# Side-chain swaps in a minibinder for a DUF2442 domain-containing protein

The target, a bacterial DUF2442 domain-containing protein: MPVFIDVEYLQGWSLFVVLSDGTTGALDLTPWRTQPLFAALDSERRCARVFINRHHQLEWPAGCILSAHEVYHLIKPIDEREAFS

The starting minibinder: PSKVEIAIELLREYIKIMEETQKIVEARPITEEEKREIKVEIFKFAYDVMDLDVLDPSLEKKLDEVKKKFGNMKEAVKAAIEVFKAWLKALQ

This is the structural model for those sequences.
Amino acid sequence: MPVFIDVEYLQGWSLFVVLSDGTTGALDLTPWRTQPLFAALDSERRCARVFINRHHQLEWPAGCILSAHEVYHLIKPIDEREAFS
Amino acid sequence: PSKVEIAIELLREYIKIMEETQKIVEARPITEEEKREIKVEIFKFAYDVMDLDVLDPSLEKKLDEVKKKFGNMKEAVKAAIEVFKAWLKALQ
Repeated sequence: MPVFIDVEYLQGWSLFVVLSDGTTGALDLTPWRTQPLFAALDSERRCARVFINRHHQLEWPAGCILSAHEVYHLIKPIDEREAFS
Repeated sequence: PSKVEIAIELLREYIKIMEETQKIVEARPITEEEKREIKVEIFKFAYDVMDLDVLDPSLEKKLDEVKKKFGNMKEAVKAAIEVFKAWLKALQ
């Protein structure tokens, strides 16, 4: 199963992610906005404060965590140039 | 304690930790695993403070300069310490 190796905030509730298998794409976090475990991500600014933890998962300061296998099917393939143009 | 007081205490602790990290990166070459651990440390410390919402946005943007230096961890750690010290000064 591929894991996250890089992340960058795009806009809104979307992240640009790079996986260990070479996948790059946009990840829309809107489905997680309604989940109680993600209640702390209550603004775009907080959503943007994402990093990859030592387990190669997305993590936010409040302790919200997403692994690549949880969201792999939601990643819309795009390259870095398309994401940041 | 207020969010400002919490941020000050976190920054004091994080600066101490980062200064020890600086000694390590300046003393010897570090492994790729150590590089990853240091990046995680910098982001976690920075975002812990930013999430308290006590910093002016212009101060938060200083973190972007640290991100640009991850190709040289000596420079990145030095820059991170400078950013955290600037944040601490602004809150005091």

All structures and binding outcomes here are computed predictions, with no experimental measurements behind them.

## 1. M50W

Problem: Could M50W, in the binder's second helix, boost affinity for the target?

Solution: No, it is predicted to reduce binding. Met50 rests against target Arg49 and makes a backbone hydrogen bond to it. With tryptophan, no reliable binding arrangement emerges, perhaps because the rigid ring fits poorly. The starting design remains the reference, the best so far, on which each swap is made.

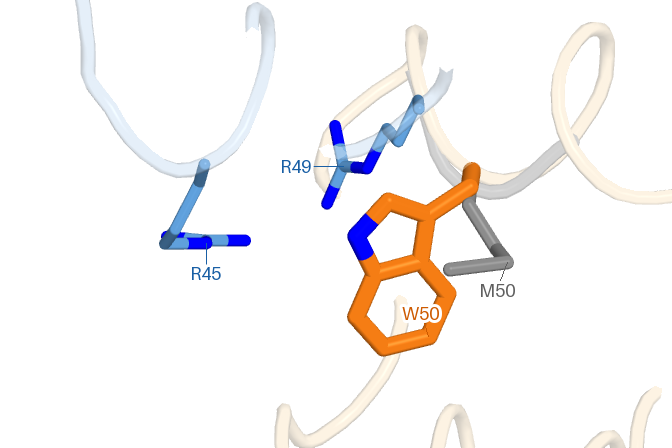
M50W laid onto the earlier pose, with the old side chain gray, the new one orange, and target Arg45 and Arg49 blue. Dashes in these pictures mark polar contacts in a single prediction; a bond that most other predictions lack is treated as absent in the text.

## 2. V40Q

Problem: Is V40Q, in the same helix, worth making?

Solution: Probably, yes. A large gain in binding is predicted. Val40 leans on target Phe51 and Asn53, whereas Gln40 hydrogen-bonds to target Asp6 and the backbone of Ile52, nestling against that residue too. An amide both donates and accepts hydrogen bonds, which may suit this site. Binder Lys39 also gains a salt bridge to Asp6, while binder Phe43 and Tyr47 ease away from Phe51. This design becomes the reference.

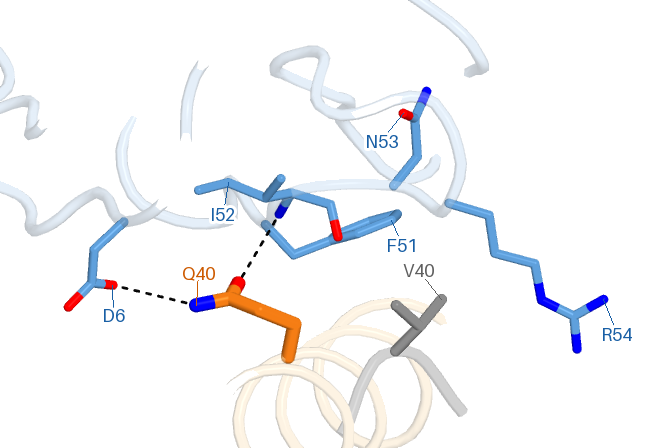
V40Q with target Asp6, Phe51, Ile52 and Asn53.

## 3. E41D

Problem: Does the E41D design hold the target more tightly?

Solution: Seemingly not; its predicted grip loosens sharply. Glu41, in helix 2, has no lasting target partner. The shorter Asp41 forms a salt bridge with target Arg54, which binder Glu37 now touches too. These added contacts do not explain the loss.

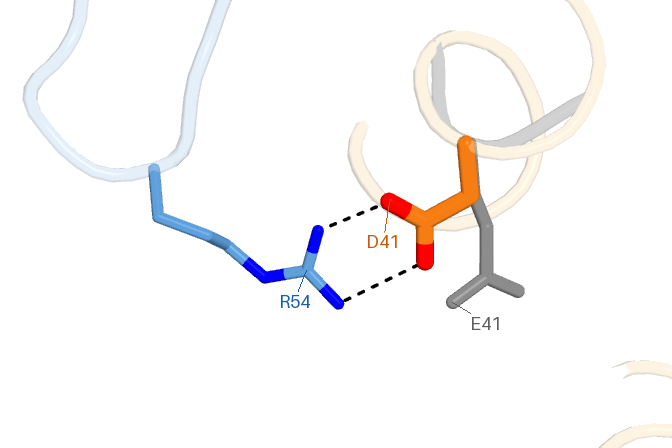
E41D with target Arg54.

## 4. K44Y

Problem: Is K44Y, in helix 2, likely to gain or lose affinity?

Solution: It is expected to lose a great deal. Both side chains lie against target Phe51, but binder Asp51 loses its backbone hydrogen bond to target Arg46. The broad ring may unsettle the helix's fit, or lysine's charge may matter.

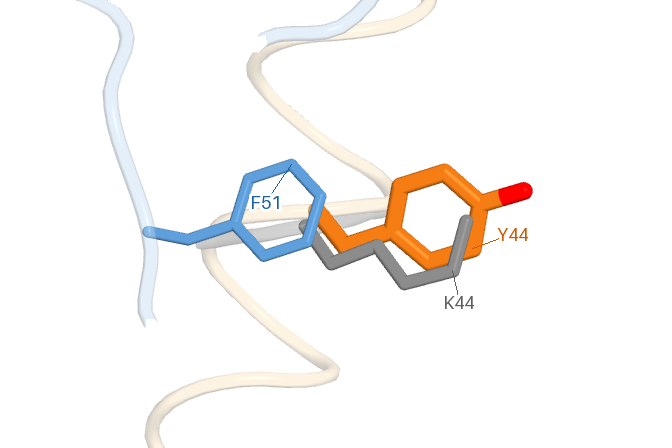
K44Y with target Phe51.

## 5. R36G

Problem: Would you expect R36G to destabilise the complex?

Solution: No, modelled stability stays about the same. Arg36, early in helix 2, only grazes target Ile5, so glycine probably gives up little by losing that touch. Binder Asp53 gains a salt bridge to target Arg49, but the reference stands.

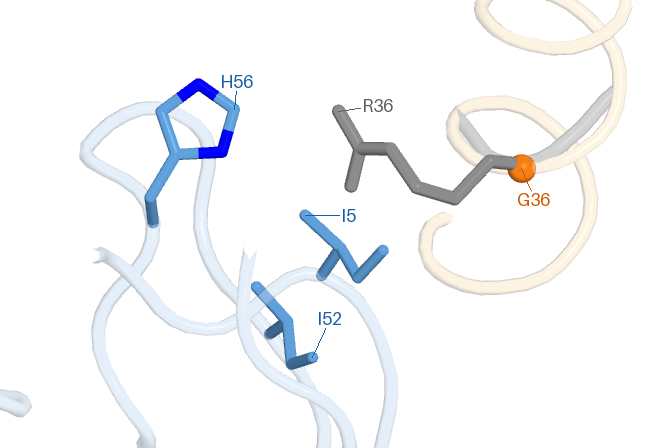
R36G with target Ile5, Ile52 and His56.

## 6. Q40I

Problem: Does Q40I raise binding?

Solution: It doesn't; predicted binding falls steeply. Isoleucine settles against target Phe51, Asn53 and Arg54, but cannot make glutamine's side-chain hydrogen bonds. Binder Lys39 also loses its bridge to target Asp6. New contacts, including a salt bridge from binder Glu37 to Arg54, apparently fail to compensate.

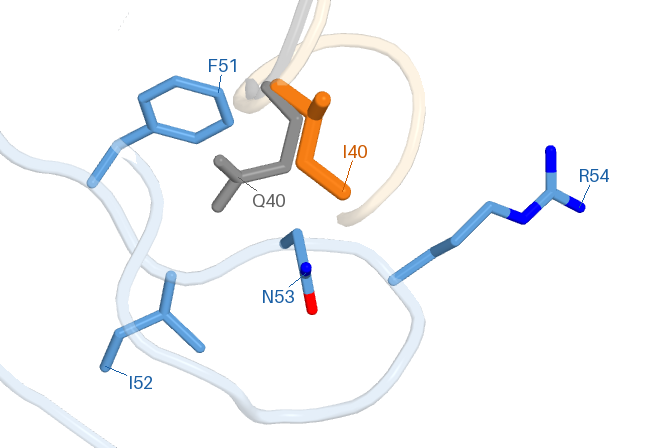
Q40I, with the old binder laid onto the new pose, beside target Phe51, Ile52, Asn53 and Arg54.

## 7. K39H

Problem: Could K39H, in helix 2, strengthen binding?

Solution: No, it is predicted to weaken binding greatly. Lys39 forms a salt bridge with target Asp6, while His39 finds no consistent partner. Histidine is shorter and mostly uncharged at neutral pH, so it probably lacks the reach and charge needed.

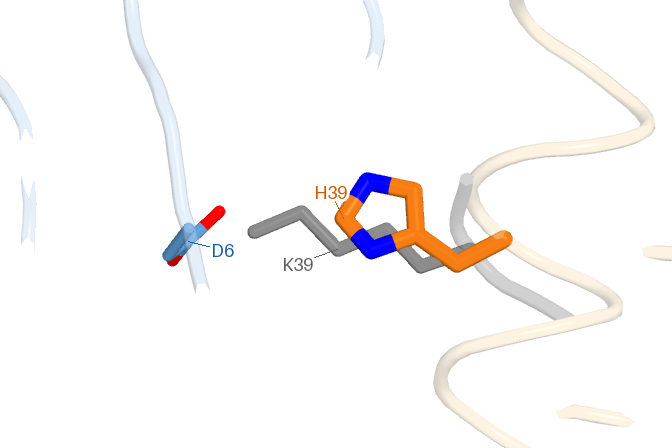
K39H with target Asp6.

## 8. E60F

Problem: Consider E60F, in the binder's third helix. Is it worth it?

Solution: Probably not; binding is predicted to fall sharply. Glu60 forms salt bridges with target Arg45 and Arg49, whereas phenylalanine merely brushes Arg49. Binder Asp51 also loses its backbone hydrogen bond to target Arg46. This arginine-rich patch appears to favor an acidic partner.

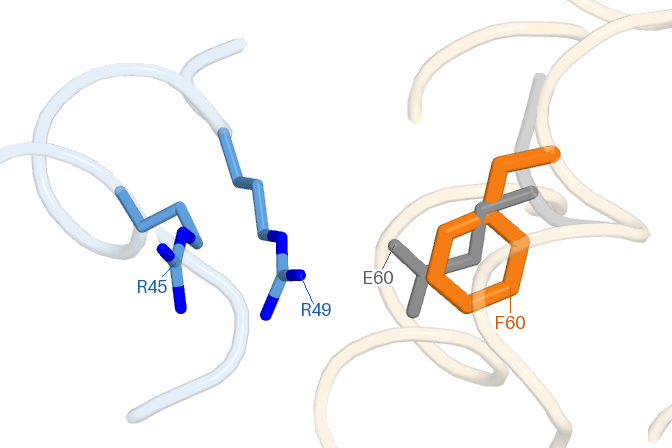
E60F with target Arg45 and Arg49.

## 9. Y47E

Problem: Does the Y47E design grip the target more firmly?

Solution: Seemingly not; its computed hold is far weaker. Tyr47, in helix 2, lies against target Arg49 and Val50, and with glutamate the binder cannot be placed with confidence. An acid near arginine sounds attractive, but it probably cannot replace the ring's broad surface.

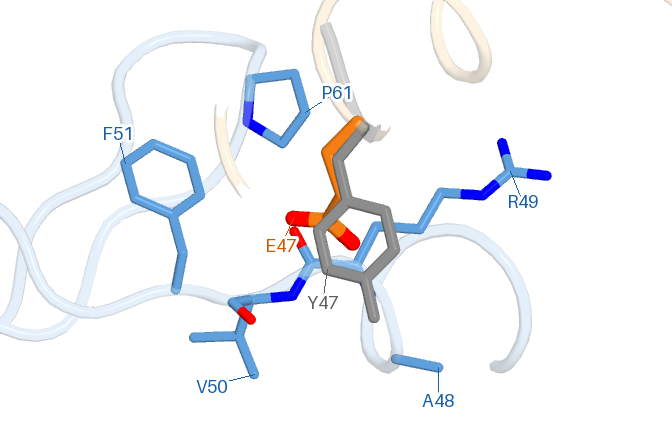
Y47E laid onto the earlier pose, with target Arg49, Val50 and Phe51.

## 10. K44I

Problem: Should K44I gain or lose affinity?

Solution: A large loss is predicted. Lys44 contacts target Phe51, while the isoleucine design has no dependable docked position. Since tyrosine also fares badly, this position may need lysine's flexible chain, its charge, or both.

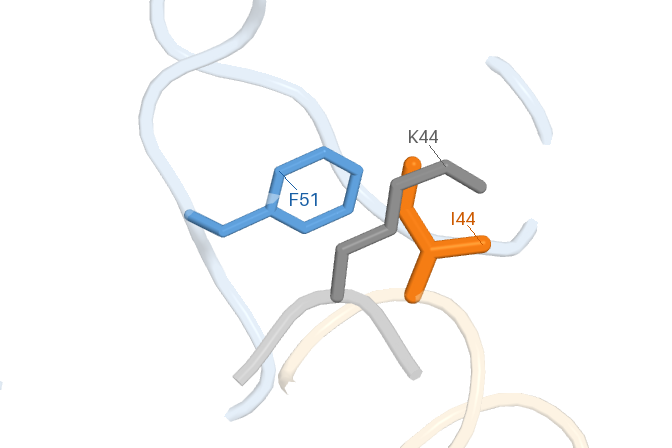
K44I with target Phe51.

## 11. Q40Y

Problem: Would Q40Y make the complex less stable?

Solution: Yes, the modelled complex is far less stable. Like isoleucine, tyrosine meets target Phe51, Asn53 and Arg54 and forfeits the hydrogen bonds to Asp6 and Ile52. Binder Lys39 keeps its salt bridge this time, which suggests that glutamine's own bonds matter.

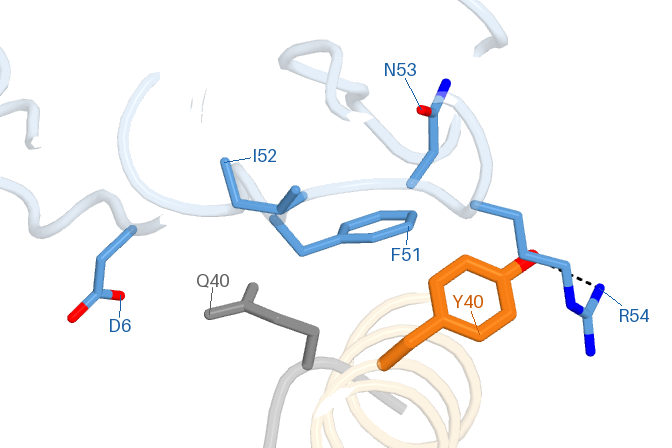
Q40Y with target Asp6, Phe51, Ile52, Asn53 and Arg54.

## 12. D48T

Problem: Say whether D48T, in helix 2, raises binding.

Solution: It does, according to the prediction. Aspartate and threonine both just skim target Pro61, so the contacts do not explain the gain. Removing a charge beside proline's nonpolar ring is one possible benefit. D48T joins V40Q in the reference.

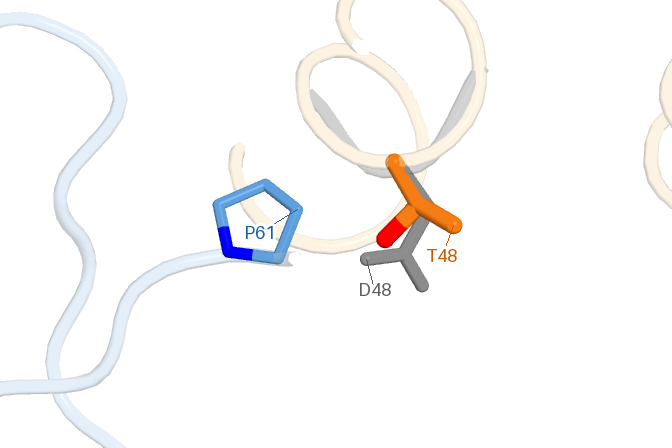
D48T with target Pro61.

## 13. Y47R

Problem: Could Y47R improve affinity?

Solution: No, predicted affinity drops steeply. Arg47 still lies against target Arg49 and hydrogen-bonds to the backbone of target Val50, but binder Asp51 loses its backbone bond to target Arg46. Neither charged replacement works, suggesting that this spot prefers tyrosine's neutral ring.

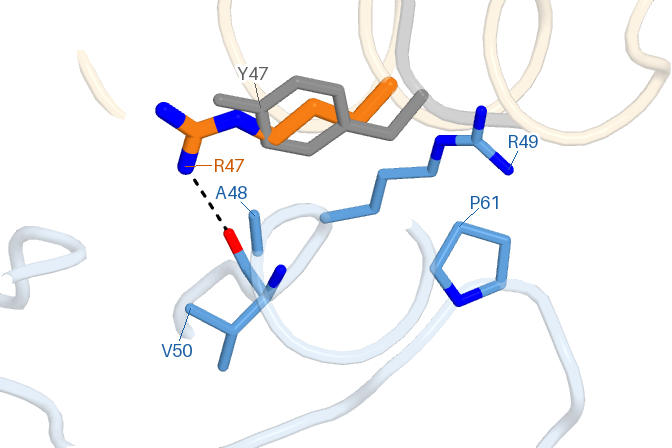
Y47R with target Ala48, Arg49, Val50 and Pro61.

## 14. Q40L

Problem: Is Q40L a worthwhile swap?

Solution: Probably not; a large fall in binding is expected. Leucine sits against target Phe51, Asn53 and Arg54, and binder Glu37 pairs with Arg54. Glutamine's hydrogen bonds disappear, as does the bridge from binder Lys39 to target Asp6. Leucine is near glutamine in size, so polarity is probably what is missing.

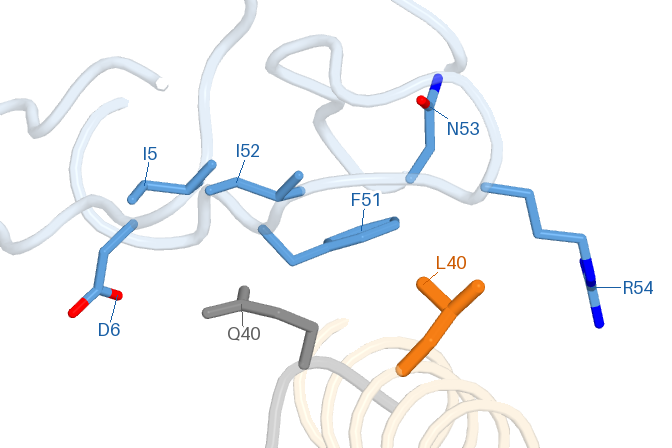
Q40L with target Asp6, Phe51, Ile52, Asn53 and Arg54.

## 15. F43K

Problem: Does the F43K design hold on more tightly?

Solution: Seemingly yes; predicted binding improves. Phe43, in helix 2, makes only glancing contact with target Phe51. Lys43 lies along that ring and hydrogen-bonds to the backbone of target Val7, plausibly using both its hydrocarbon stem and its polar tip. Binder Arg36 also settles onto target Ile5, and binder Lys39 adds a salt bridge to target Glu8. F43K enters the reference.

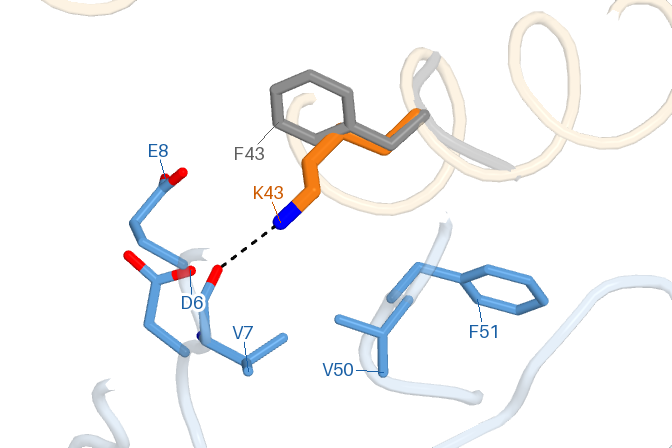
F43K with target Val7, Glu8 and Phe51.

## 16. T48V

Problem: Is the T48V design likely to gain or lose affinity?

Solution: Likely neither; computed affinity roughly holds. Valine replaces threonine's hydroxyl with a methyl group and makes fuller contact with target Pro61, without clear benefit. The hydroxyl therefore seems dispensable, though the reference keeps Thr48.

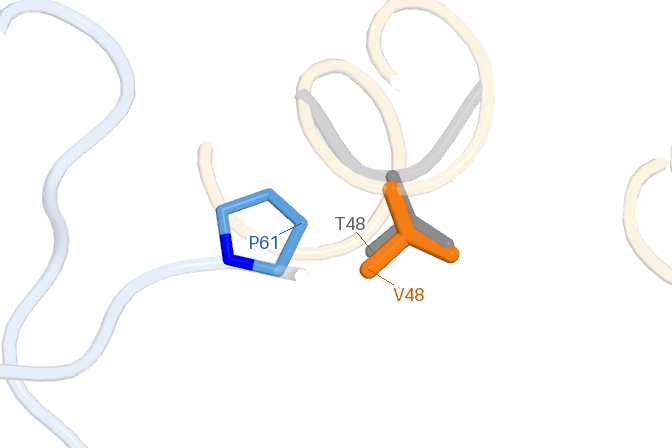
T48V with target Pro61.

## What this target wants from a binder

The best design overall carries V40Q, F43K and D48T. It ranks far above the start, and its interface is predicted with confidence.

Its sequence: PSKVEIAIELLREYIKIMEETQKIVEARPITEEEKREIKQEIKKFAYTVMDLDVLDPSLEKKLDEVKKKFGNMKEAVKAAIEVFKAWLKALQ

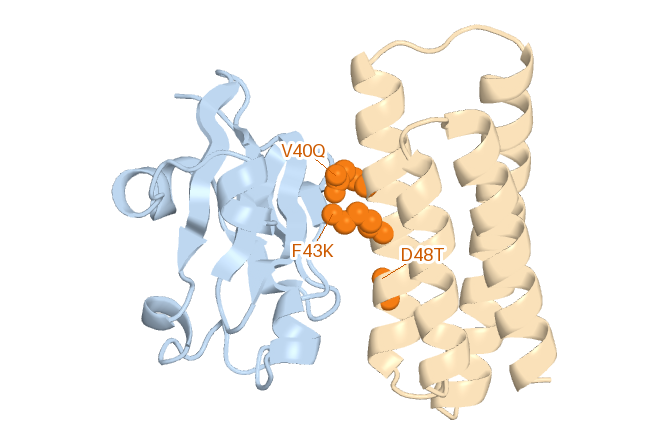
The whole final complex, with the target pale blue, the binder pale orange, and the side chains changed by V40Q, F43K and D48T as orange spheres.

Along the target's strands, the predictions favor long, polar side chains on binder helix 2. Gln40 hydrogen-bonds to target Asp6 and the Ile52 backbone, Lys39 pairs with target Asp6 and Glu8, and Lys43 reaches the target's Val7 backbone. Binder Lys43 and Lys44 cover target Phe51, while binder Tyr47 offers a ring to target Arg49 and Val50.

Opposite target Arg45, Arg46 and Arg49, the predictions favor acids: binder Asp51, Asp53 and Glu60, although only Glu60 is tested by a swap. At binder position 48, a small neutral residue does better than aspartate, and position 36 tolerates glycine, at least before F43K is added.

The predictions argue against hydrophobic or aromatic residues at binder positions 40 and 44, a charge at 47, and removing the charge at 39 or 60. Tryptophan at 50 and aspartate at 41 also fare poorly. Extra contacts alone are a weak guide: every design that picks up contact with target Arg54 ranks far lower, though that contact need not be the cause.